# Editing an antibody against phosphoribosyl-AMP cyclohydrolase

The target, phosphoribosyl-AMP cyclohydrolase: MVELDFEKLGGLIPVIAQDYKTNEVLMMAFMNSESWEMTAKTGYVHYWSRSRNCLWKKGESSGNIQEVKEIRVDCDSDCILIKINQIGDAACHTGYRSCFYKKVEGDKIIISGSKVFDPAEKYAGVNGDIK

The starting antibody Fv, numbered sequentially along each chain: VH: EVQLQESGPSLVKPSQTLSLTCSVTGDSFDFFFWSWIRKFPGNKLEYMGYINNFGFIEYHPSLKSRISITRDTSKNQHYLQLSSVTTEDTATYYCANMGEKYWGEGTLVTVSA VL: DIVLTQSPATLSVTPGDSVSLSCRASQSVGSYLHWYQQKSHESPRLLIKYAKTLESGIPSRFSGSGSGTDFTLSINSVETEDFGMYFCQQIYDPPKTFGGGTKLEIK

Modelled complex:
């Protein structure tokens, strides 16, 4: 079993999710030891929601599940890079392929990303925050 | 393309250990889960358990005292051992990989005196 | 264990009909539900993963819908090759479990 350093961030490690085919960075989130174990056991990504203080089974309601293809650990074992297959093509609840769809350009923020679906249509009748 | 094939005895006596081998061929780094499923007479499917690349093992609770799933990655094989079999273990046994996307052809095992 | 109840047990149809098969879970499984087809003397074939995502190589006449506890597999204009058993499987909470199946047969 891989040993991770959860102590540096109070039980959490940062996780970068990357498209396994294109290497596009799709999102960043956090794991605690429980969400790490569930990810490793099941092969689909589980995060820890800091705002809800609970396990976040990614894509549970949306179906935008993240299949694990490869896991890499950084040099001091306190950050994870997970290469994933993103089911439903969108990693972000806003409907974009990547959560990093806002580009800093000078002193402005511009939208620069691929929108996959309209959240108003997909999440009709769903009130929960996914992250 | 990925192909899976079960091999082992088709007849096992009660109280013996059922031992099956799953051989996997084809190129894929998707060989993440190594699992066994069985289908009873009457079309009931039971997920027996898995071992994965991180060494996690999960068995169906009703089988936990009798089941062992192991793998040999150098041979691209994984193995099922089910001890103390009874006639209730008569079933078609399938191996599967990659979240049950790839299934073997299945092998009927009859437990009979 | 999460119990999956499939209905109807048998569905008799004529090629060209459109059908819907039901799978109901004893508790929420979110979108962690797969659909399989199994024809006589063949292994199960994954059709739909994660409730709605069509597996590569599966004809577009198959579709899945639902989340939580109620799920539907739909076949638009059944073809003769579609007759056989259909199973749902939840992968939300161990042990992974299968439904009892629906037999789709020619009328």
């Amino acid at each position: 079993m891989v040993e991770l350093d959860f102590e540096k961030l109070g039980g959490l490690i940062p996780v970068i999710a990357q498209d396994y085919k294109t290497n596009e960075v799709l999102m960043m989130a956090f794991m605690n030891s429980e969400s790490w174990e569930m990810t490793a056991k099941t092969g689909y990504v589980h995060y820890w929601s800091r705002s809800r203080n609970c396990l976040w089974k990614k894509g549970e309601s949306s179906g935008n599940i993240q299949e694990v293809k490869e896991i890499r650990v950084d040099c001091d074992s306190d950050c994870i890079l997970i290469k994933i297959n993103q089911i439903g093509d969108a990693a972000c609840h806003t409907g974009y392929r990547s959560c990093f769809y806002k580009k800093v350009e000078g002193d402005k923020i511009i939208i620069s990303g691929s929108k996959v679906f309209d959240p108003a249509e997909k999440y009709a009748g769903v009130n929960g925050d996914i992250k | 393309e990925v192909q899976l094939q079960e091999s082992g005895p088709s007849l096992v006596k009660p109280s013996q250990t059922l031992s099956l081998t799953c051989s996997v061929t084809g190129d894929s780094f998707d060989f993440f889960f190594w699992s066994w499923i069985r289908k009873f007479p009457g079309n009931k499917l039971e997920y027996m358990g898995y071992i994965n690349n991180f060494g996690f093992i999960e068995y169906h609770p009703s089988l936990k005292s009798r089941i062992s799933i192991t793998r040999d990655t150098s041979k691209n094989q994984h193995y099922l051992q089910l001890s103390s079999v009874t006639t209730e273990d008569t079933a078609t046994y399938y191996c599967a990989n990659m979240g049950e996307k790839y299934w073997g052809e299945g092998t009927l095992v009859t437990v009979s005196a | 264990d999460i119990v999956l109840t499939q209905s109807p047990a048998t569905l008799s149809v004529t090629p060209g009909d459109s059908v819907s098969l039901s799978c109901r879970a004893s508790q929420s499984v979110g979108s962690y539900l797969h659909w399989y087809q199994q024809k006589s003397h063949e292994s199960p074939r994954l059709l739909i993963k994660y409730a709605k995502t069509l597996e590569s190589g599966i004809p577009s006449r198959f579709s899945g819908s639902g989340s939580g506890t109620d799920f539907t597999l739909s076949i638009n204009s059944v073809e003769t090759e579609d007759f056989g058993m259909y199973f749902c499987q939840q992968i939300y909470d161990p042990p992974k479990t299968f439904g009892g199946g629906t037999k789709l047969e020619i009328k």

All structures and binding changes described here are computational predictions, not experimental observations.

## Heavy phenylalanine 29 to lysine; light isoleucine 91 to valine and aspartate 93 to glutamate

Heavy Phe29, in CDR-H1, grazes target Lys69. In CDR-L3, light Ile91 packs against target Tyr44 and hydrogen-bonds to it through its backbone, while light Asp93 has no stable contact. Predicted binding is judged about equivalent to that of the starting design, which is retained.

Light Val91 keeps the packing without the bond, and the other new residues engage nothing steadily. Light Tyr50 gains a bond to target Tyr44, perhaps compensating.

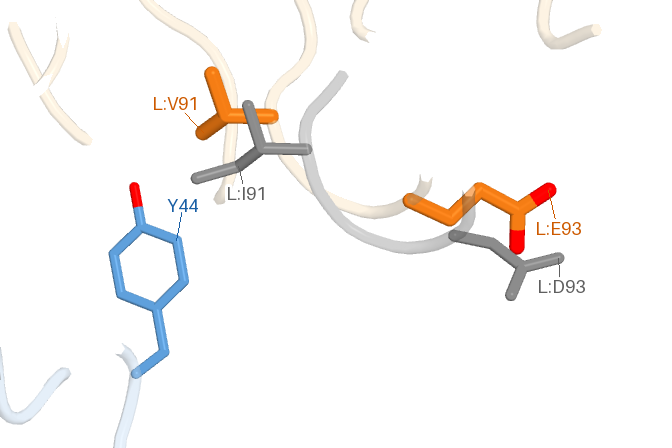
Light isoleucine 91 to valine and aspartate 93 to glutamate near target Tyr44, with old side chains gray, new ones orange and target residues blue. Throughout, dashed lines are the polar contacts of just the one model drawn; a bond that most other predictions lack is treated as absent in the text.

## Heavy phenylalanine 32 to methionine and phenylalanine 33 to serine; light glycine 30 to asparagine

Heavy Phe32 rests on target Gly43, heavy Phe33 covers target Lys41 through Gly43, and light Gly30 brushes target Glu60. Per the model, binding falls sharply, so the starting design stays.

No reliable pose emerges. Removing two neighboring rings may cost too much packing, but no single edit can be blamed.

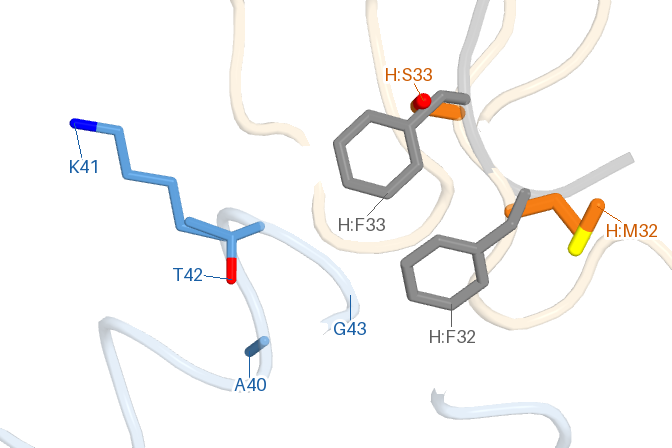
Heavy phenylalanine 32 to methionine and phenylalanine 33 to serine beside target Ala40 through Gly43.

## Heavy aspartate 30 to tyrosine and phenylalanine 32 to isoleucine

Heavy Asp30 forms a salt bridge with target Lys69, and heavy Phe32 lies against target Gly43. Under these edits, the predicted interface becomes stronger, making this the best design so far.

Heavy Tyr30 packs on target Tyr20 and Lys69, and heavy Ile32 on target Val68 and Lys69. Together they probably gain more by covering nonpolar surface, including the lysine's hydrocarbon stem, than the salt bridge provided. Light Ser31 loses a backbone bond to target Glu60.

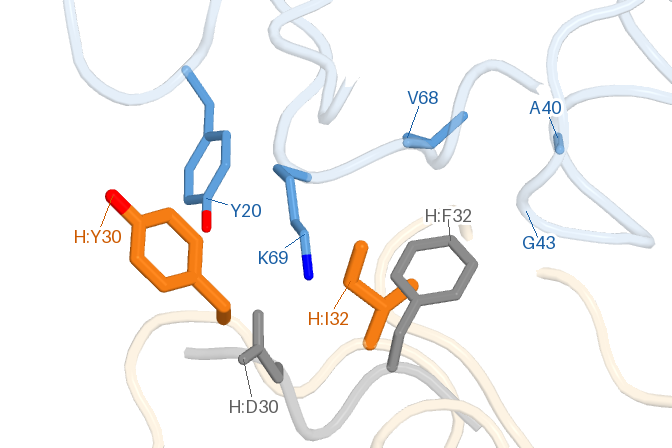
Heavy aspartate 30 to tyrosine and phenylalanine 32 to isoleucine among target Tyr20, Gly43, Val68 and Lys69.

## Heavy tyrosine 30 to phenylalanine and isoleucine 32 to tryptophan; light tyrosine 32 to arginine

Both heavy residues cover target Lys69. Light Tyr32, in CDR-L1, packs against target Tyr44, Lys57, Glu60 and Ile65 and bonds to the Lys58 backbone. Predicted affinity is far lower than for the best design so far, and the edits are dropped.

The model cannot place this antibody confidently. Losing the well-connected light tyrosine is one plausible cause, and crowding by tryptophan another.

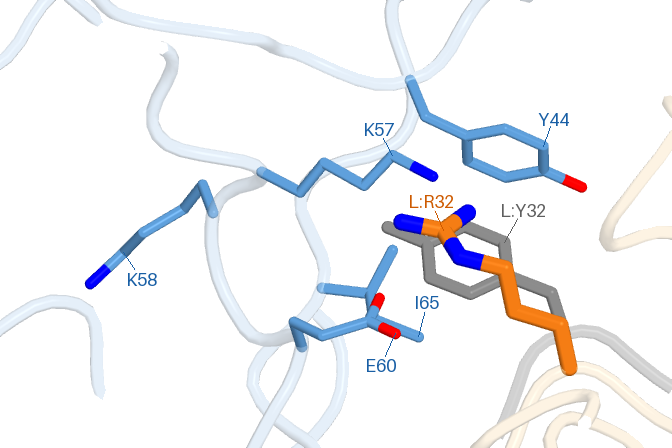
Light tyrosine 32 to arginine near target Tyr44, Lys57, Glu60 and Ile65.

## Heavy glycine 55 to lysine

Heavy Gly55, in CDR-H2, only skims target Met1. The edit seems not to matter for predicted binding and is not kept.

The lysine finds no steady partner, suggesting a peripheral position, although light Thr53 newly meets target Ile87.

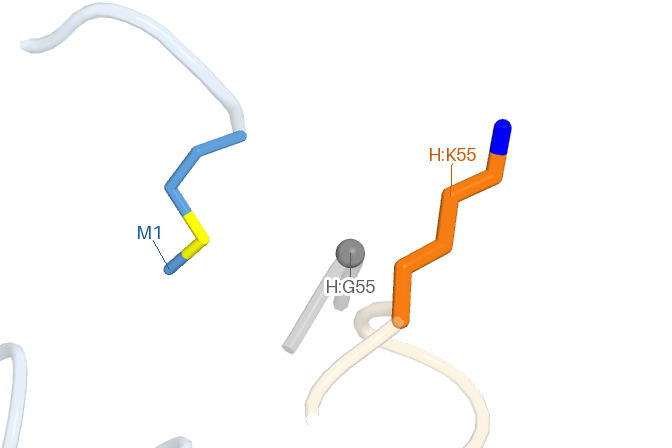
Heavy glycine 55 to lysine near target Met1.

## Heavy tyrosine 30 to arginine; light tyrosine 32 to glutamate and aspartate 93 to glutamine

Heavy Tyr30 covers target Tyr20 and Lys69, light Tyr32 spans the patch around target Tyr44, and light Asp93 lacks a partner. Carrying these edits, the antibody is predicted to bind far more weakly than the best design so far, which stands.

Its pose is uncertain. The edits remove two packing rings and could place like charges beside target Lys69 and Glu60.

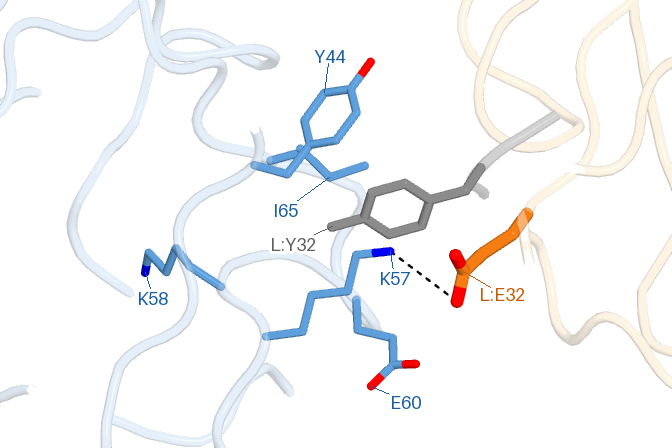
Light tyrosine 32 to glutamate near target Tyr44, Lys57, Glu60 and Ile65.

## Light isoleucine 91 to threonine

Light Ile91 now only packs against target Tyr44. Against the best design so far, predicted binding is judged better, and the edit is carried forward.

Threonine hydrogen-bonds to target Tyr44. Similarly shaped valine offers no hydroxyl, so polarity likely explains the gain. It comes despite light Tyr32 losing its bond to target Lys58 and light Tyr92 its packing on target Lys57.

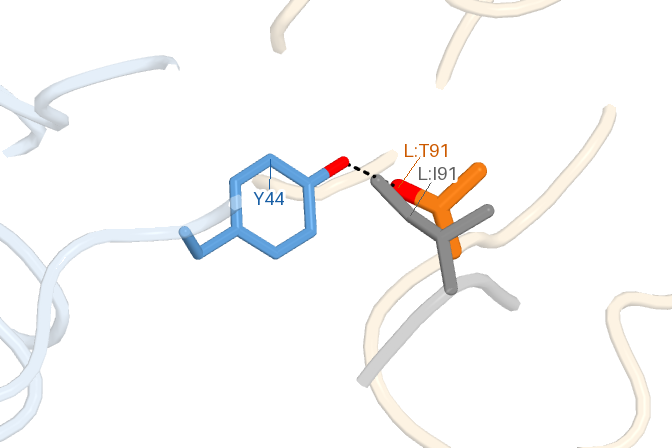
Light isoleucine 91 to threonine beside target Tyr44.

## Heavy phenylalanine 29 to glutamate, phenylalanine 56 to tyrosine and glycine 99 to asparagine

Heavy Phe29 now rests on target Glu70, and heavy Phe56 on target Met1, Glu37, Ala40 and Lys41. Heavy Gly99, in CDR-H3, makes no lasting contact. Modelled binding moves upward, and this becomes the best design so far.

Heavy Asn99 adds a hydrogen bond to target Glu67, heavy Tyr56 preserves the packing, and heavy Glu29 brings a like charge near target Glu70. The new bond is a plausible benefit, but no edit is tested alone.

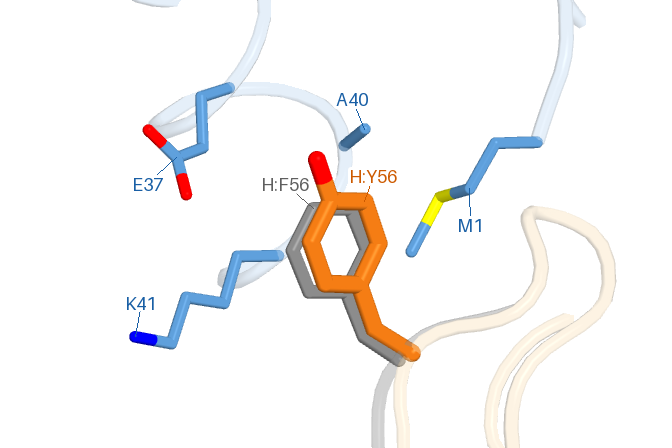
Heavy phenylalanine 56 to tyrosine against target Met1, Glu37, Ala40 and Lys41.

## Light tyrosine 92 to asparagine and proline 95 to leucine

Light Tyr92 packs on and hydrogen-bonds to target Glu60, while light Pro95 has no steady contact. The predicted interface becomes neither appreciably stronger nor weaker, and neither edit is kept.

Light Asn92 bonds to target Lys57 instead, and light Leu95 remains unengaged. Light Pro94 reaches target Lys41 and Thr42, but heavy Asn99 loses its bond, so gains and losses may cancel.

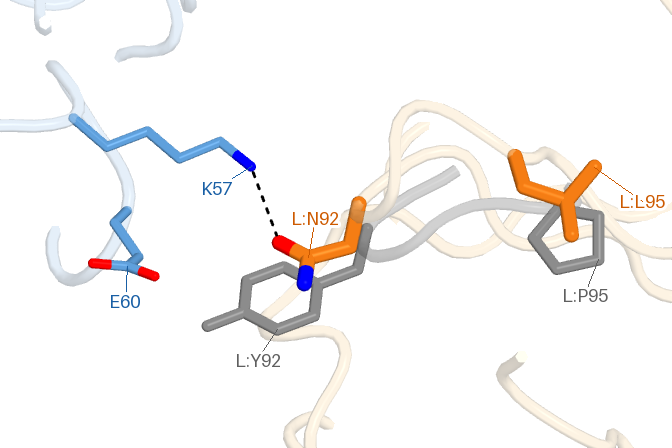
Light tyrosine 92 to asparagine and proline 95 to leucine, with target Lys57 and Glu60.

## Heavy tyrosine 30 to tryptophan and phenylalanine 54 to tyrosine; light threonine 91 to glutamine

Heavy Tyr30 contacts target Tyr20 and Lys69, and heavy Phe54 contacts target Ala40, Val68 and Ile71. Light Thr91 both bonds to and packs on target Tyr44. Affinity is computed to be lower than for the best design so far, which remains.

Heavy Trp30 adds target Glu70, but heavy Tyr54 loses target Val68, light Gln91 keeps only the bond, and heavy Asn99 releases target Glu67. The larger side chains may fit less closely.

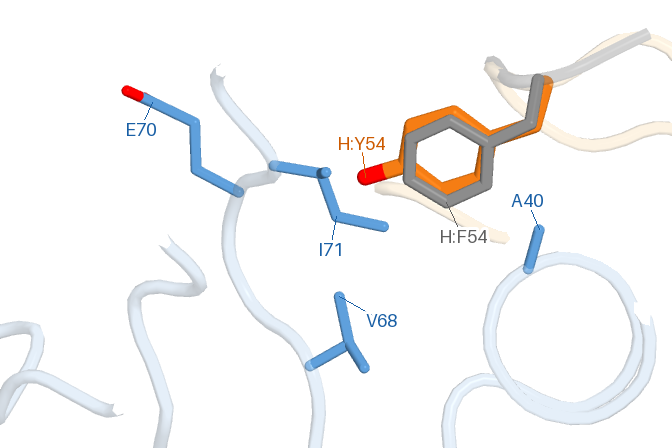
Heavy phenylalanine 54 to tyrosine near target Ala40, Val68 and Ile71.

## Heavy phenylalanine 33 to serine and glycine 55 to methionine; light serine 31 to tyrosine

Heavy Phe33 covers target Lys41 through Gly43. Heavy Gly55 grazes target Met1, and light Ser31 grazes target Gly63 and Ile65. Together the edits seem to leave predicted binding unchanged, and they are set aside.

Heavy Ser33 loses the packing and heavy Met55 adds little, but light Tyr31 covers target Ser61 through Gly63, and heavy Asn52 bonds to the target's Lys41 backbone. These gains may offset the missing phenylalanine.

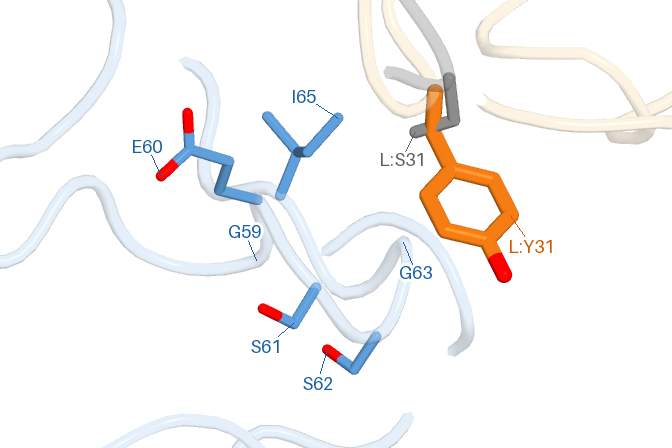
Light serine 31 to tyrosine beside target Gly59 through Gly63 and Ile65.

## Heavy phenylalanine 33 to leucine and glutamate 58 to leucine; light tyrosine 32 to leucine

Heavy Phe33 lies across target Lys41 through Gly43, heavy Glu58 brushes target Lys41, and light Tyr32 holds its patch around target Tyr44. This antibody is predicted to be a weaker binder than the best design so far and is discarded.

Heavy Leu33 only grazes target Thr42, and heavy Leu58 adds nothing. Light Leu32 keeps target Tyr44 and Ile65 but loses Lys57 and Glu60. Leucine apparently lacks the rings' reach, and new backbone bonds from light Ser31 do not make up for it.

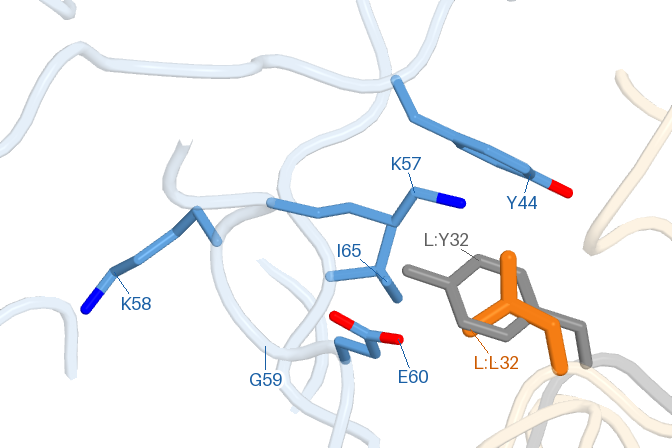
Light tyrosine 32 to leucine among target Tyr44, Lys57, Glu60 and Ile65.

## Heavy tyrosine 30 to leucine and glycine 55 to alanine

Heavy Tyr30 packs on target Tyr20 and Lys69, while heavy Gly55 skims target Met1. Predicted binding is judged worse, leaving the best design so far unchanged.

Heavy Leu30 merely brushes target Lys69 and Glu70, and heavy Ala55 has no stable contact. Since heavy position 55 tolerates lysine, the lost ring is the likelier cause.

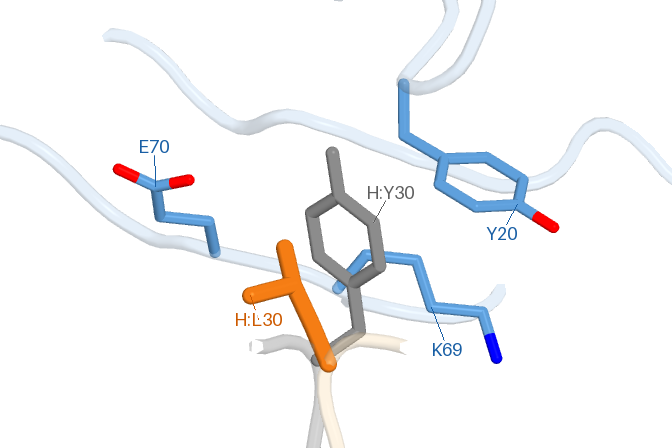
Heavy tyrosine 30 to leucine near target Tyr20, Lys69 and Glu70.

## Heavy tyrosine 50 to isoleucine

Heavy Tyr50, in CDR-H2, hydrogen-bonds to the backbone of target Lys41. Per the model, binding moves downward, and tyrosine stays.

Isoleucine cannot make that bond. Heavy Phe33 also loses target Lys41 and heavy Tyr56 loses target Glu37, despite some added CDR-L3 packing. The tyrosine may therefore help position its neighbors.

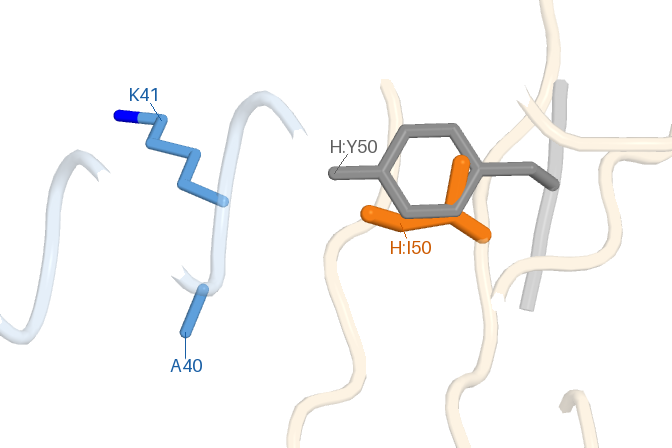
Heavy tyrosine 50 to isoleucine beside target Ala40 and Lys41.

## Heavy phenylalanine 33 to leucine and phenylalanine 54 to tryptophan; light tyrosine 50 to arginine

Heavy Phe33 and Phe54 together cover target Ala40 through Gly43, Val68 and Ile71. Light Tyr50, in CDR-L2, packs on target Tyr44, Ile65, Glu67 and Ile87 and hydrogen-bonds to Glu67. The predicted interface becomes much weaker, and the edits are rejected.

No dependable pose is found. Arginine could pair with target Glu67 but probably replaces the ring's packing poorly, and either heavy edit may contribute.

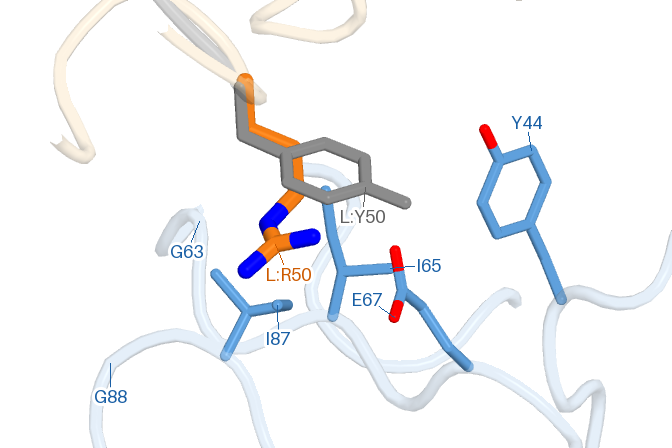
Light tyrosine 50 to arginine, laid onto the earlier design's pose, near target Tyr44, Ile65, Glu67 and Ile87.

## What the predictions favor

The best design overall: VH: EVQLQESGPSLVKPSQTLSLTCSVTGDSEYFIFWSWIRKFPGNKLEYMGYINNFGYIEYHPSLKSRISITRDTSKNQHYLQLSSVTTEDTATYYCANMNEKYWGEGTLVTVSA VL: DIVLTQSPATLSVTPGDSVSLSCRASQSVGSYLHWYQQKSHESPRLLIKYAKTLESGIPSRFSGSGSGTDFTLSINSVETEDFGMYFCQQTYDPPKTFGGGTKLEIK

It carries heavy Glu29, Tyr30, Ile32, Tyr56 and Asn99 with light Thr91. Its pose is confidently modelled, and it is predicted to bind far better than the starting design.

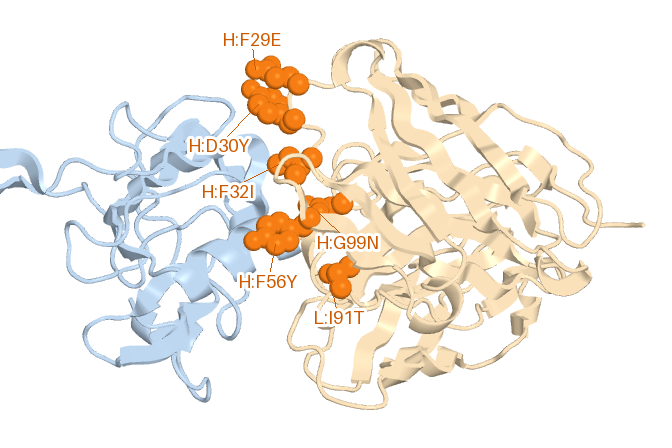
The final complex, with the target pale blue, the antibody pale orange and side chains that differ from the start as orange spheres.

The predictions favor broad aromatic packing supported by well-placed hydrogen bonds. On the heavy chain, this means a ring at 30 and a branched nonpolar residue at 32 around target Lys69, with rings at 33, 54 and 56 over the end of the helix at target Ala40. On the light chain, tyrosines at 32 and 50 cover target Tyr44 and Ile65.

Single edits give the clearest support to two hydroxyl-bearing residues: heavy Tyr50 at the target's Lys41 backbone and light Thr91 at target Tyr44. Heavy Asn99, bonding to target Glu67, may also help, while heavy 55 and light 92 appear more tolerant.

Combinations that put leucine or charged residues in place of the central rings are best avoided, and enlarging those rings brings no predicted gain in the combinations tried. Where a packing ring is lost without predicted cost, new contacts appear to take its place.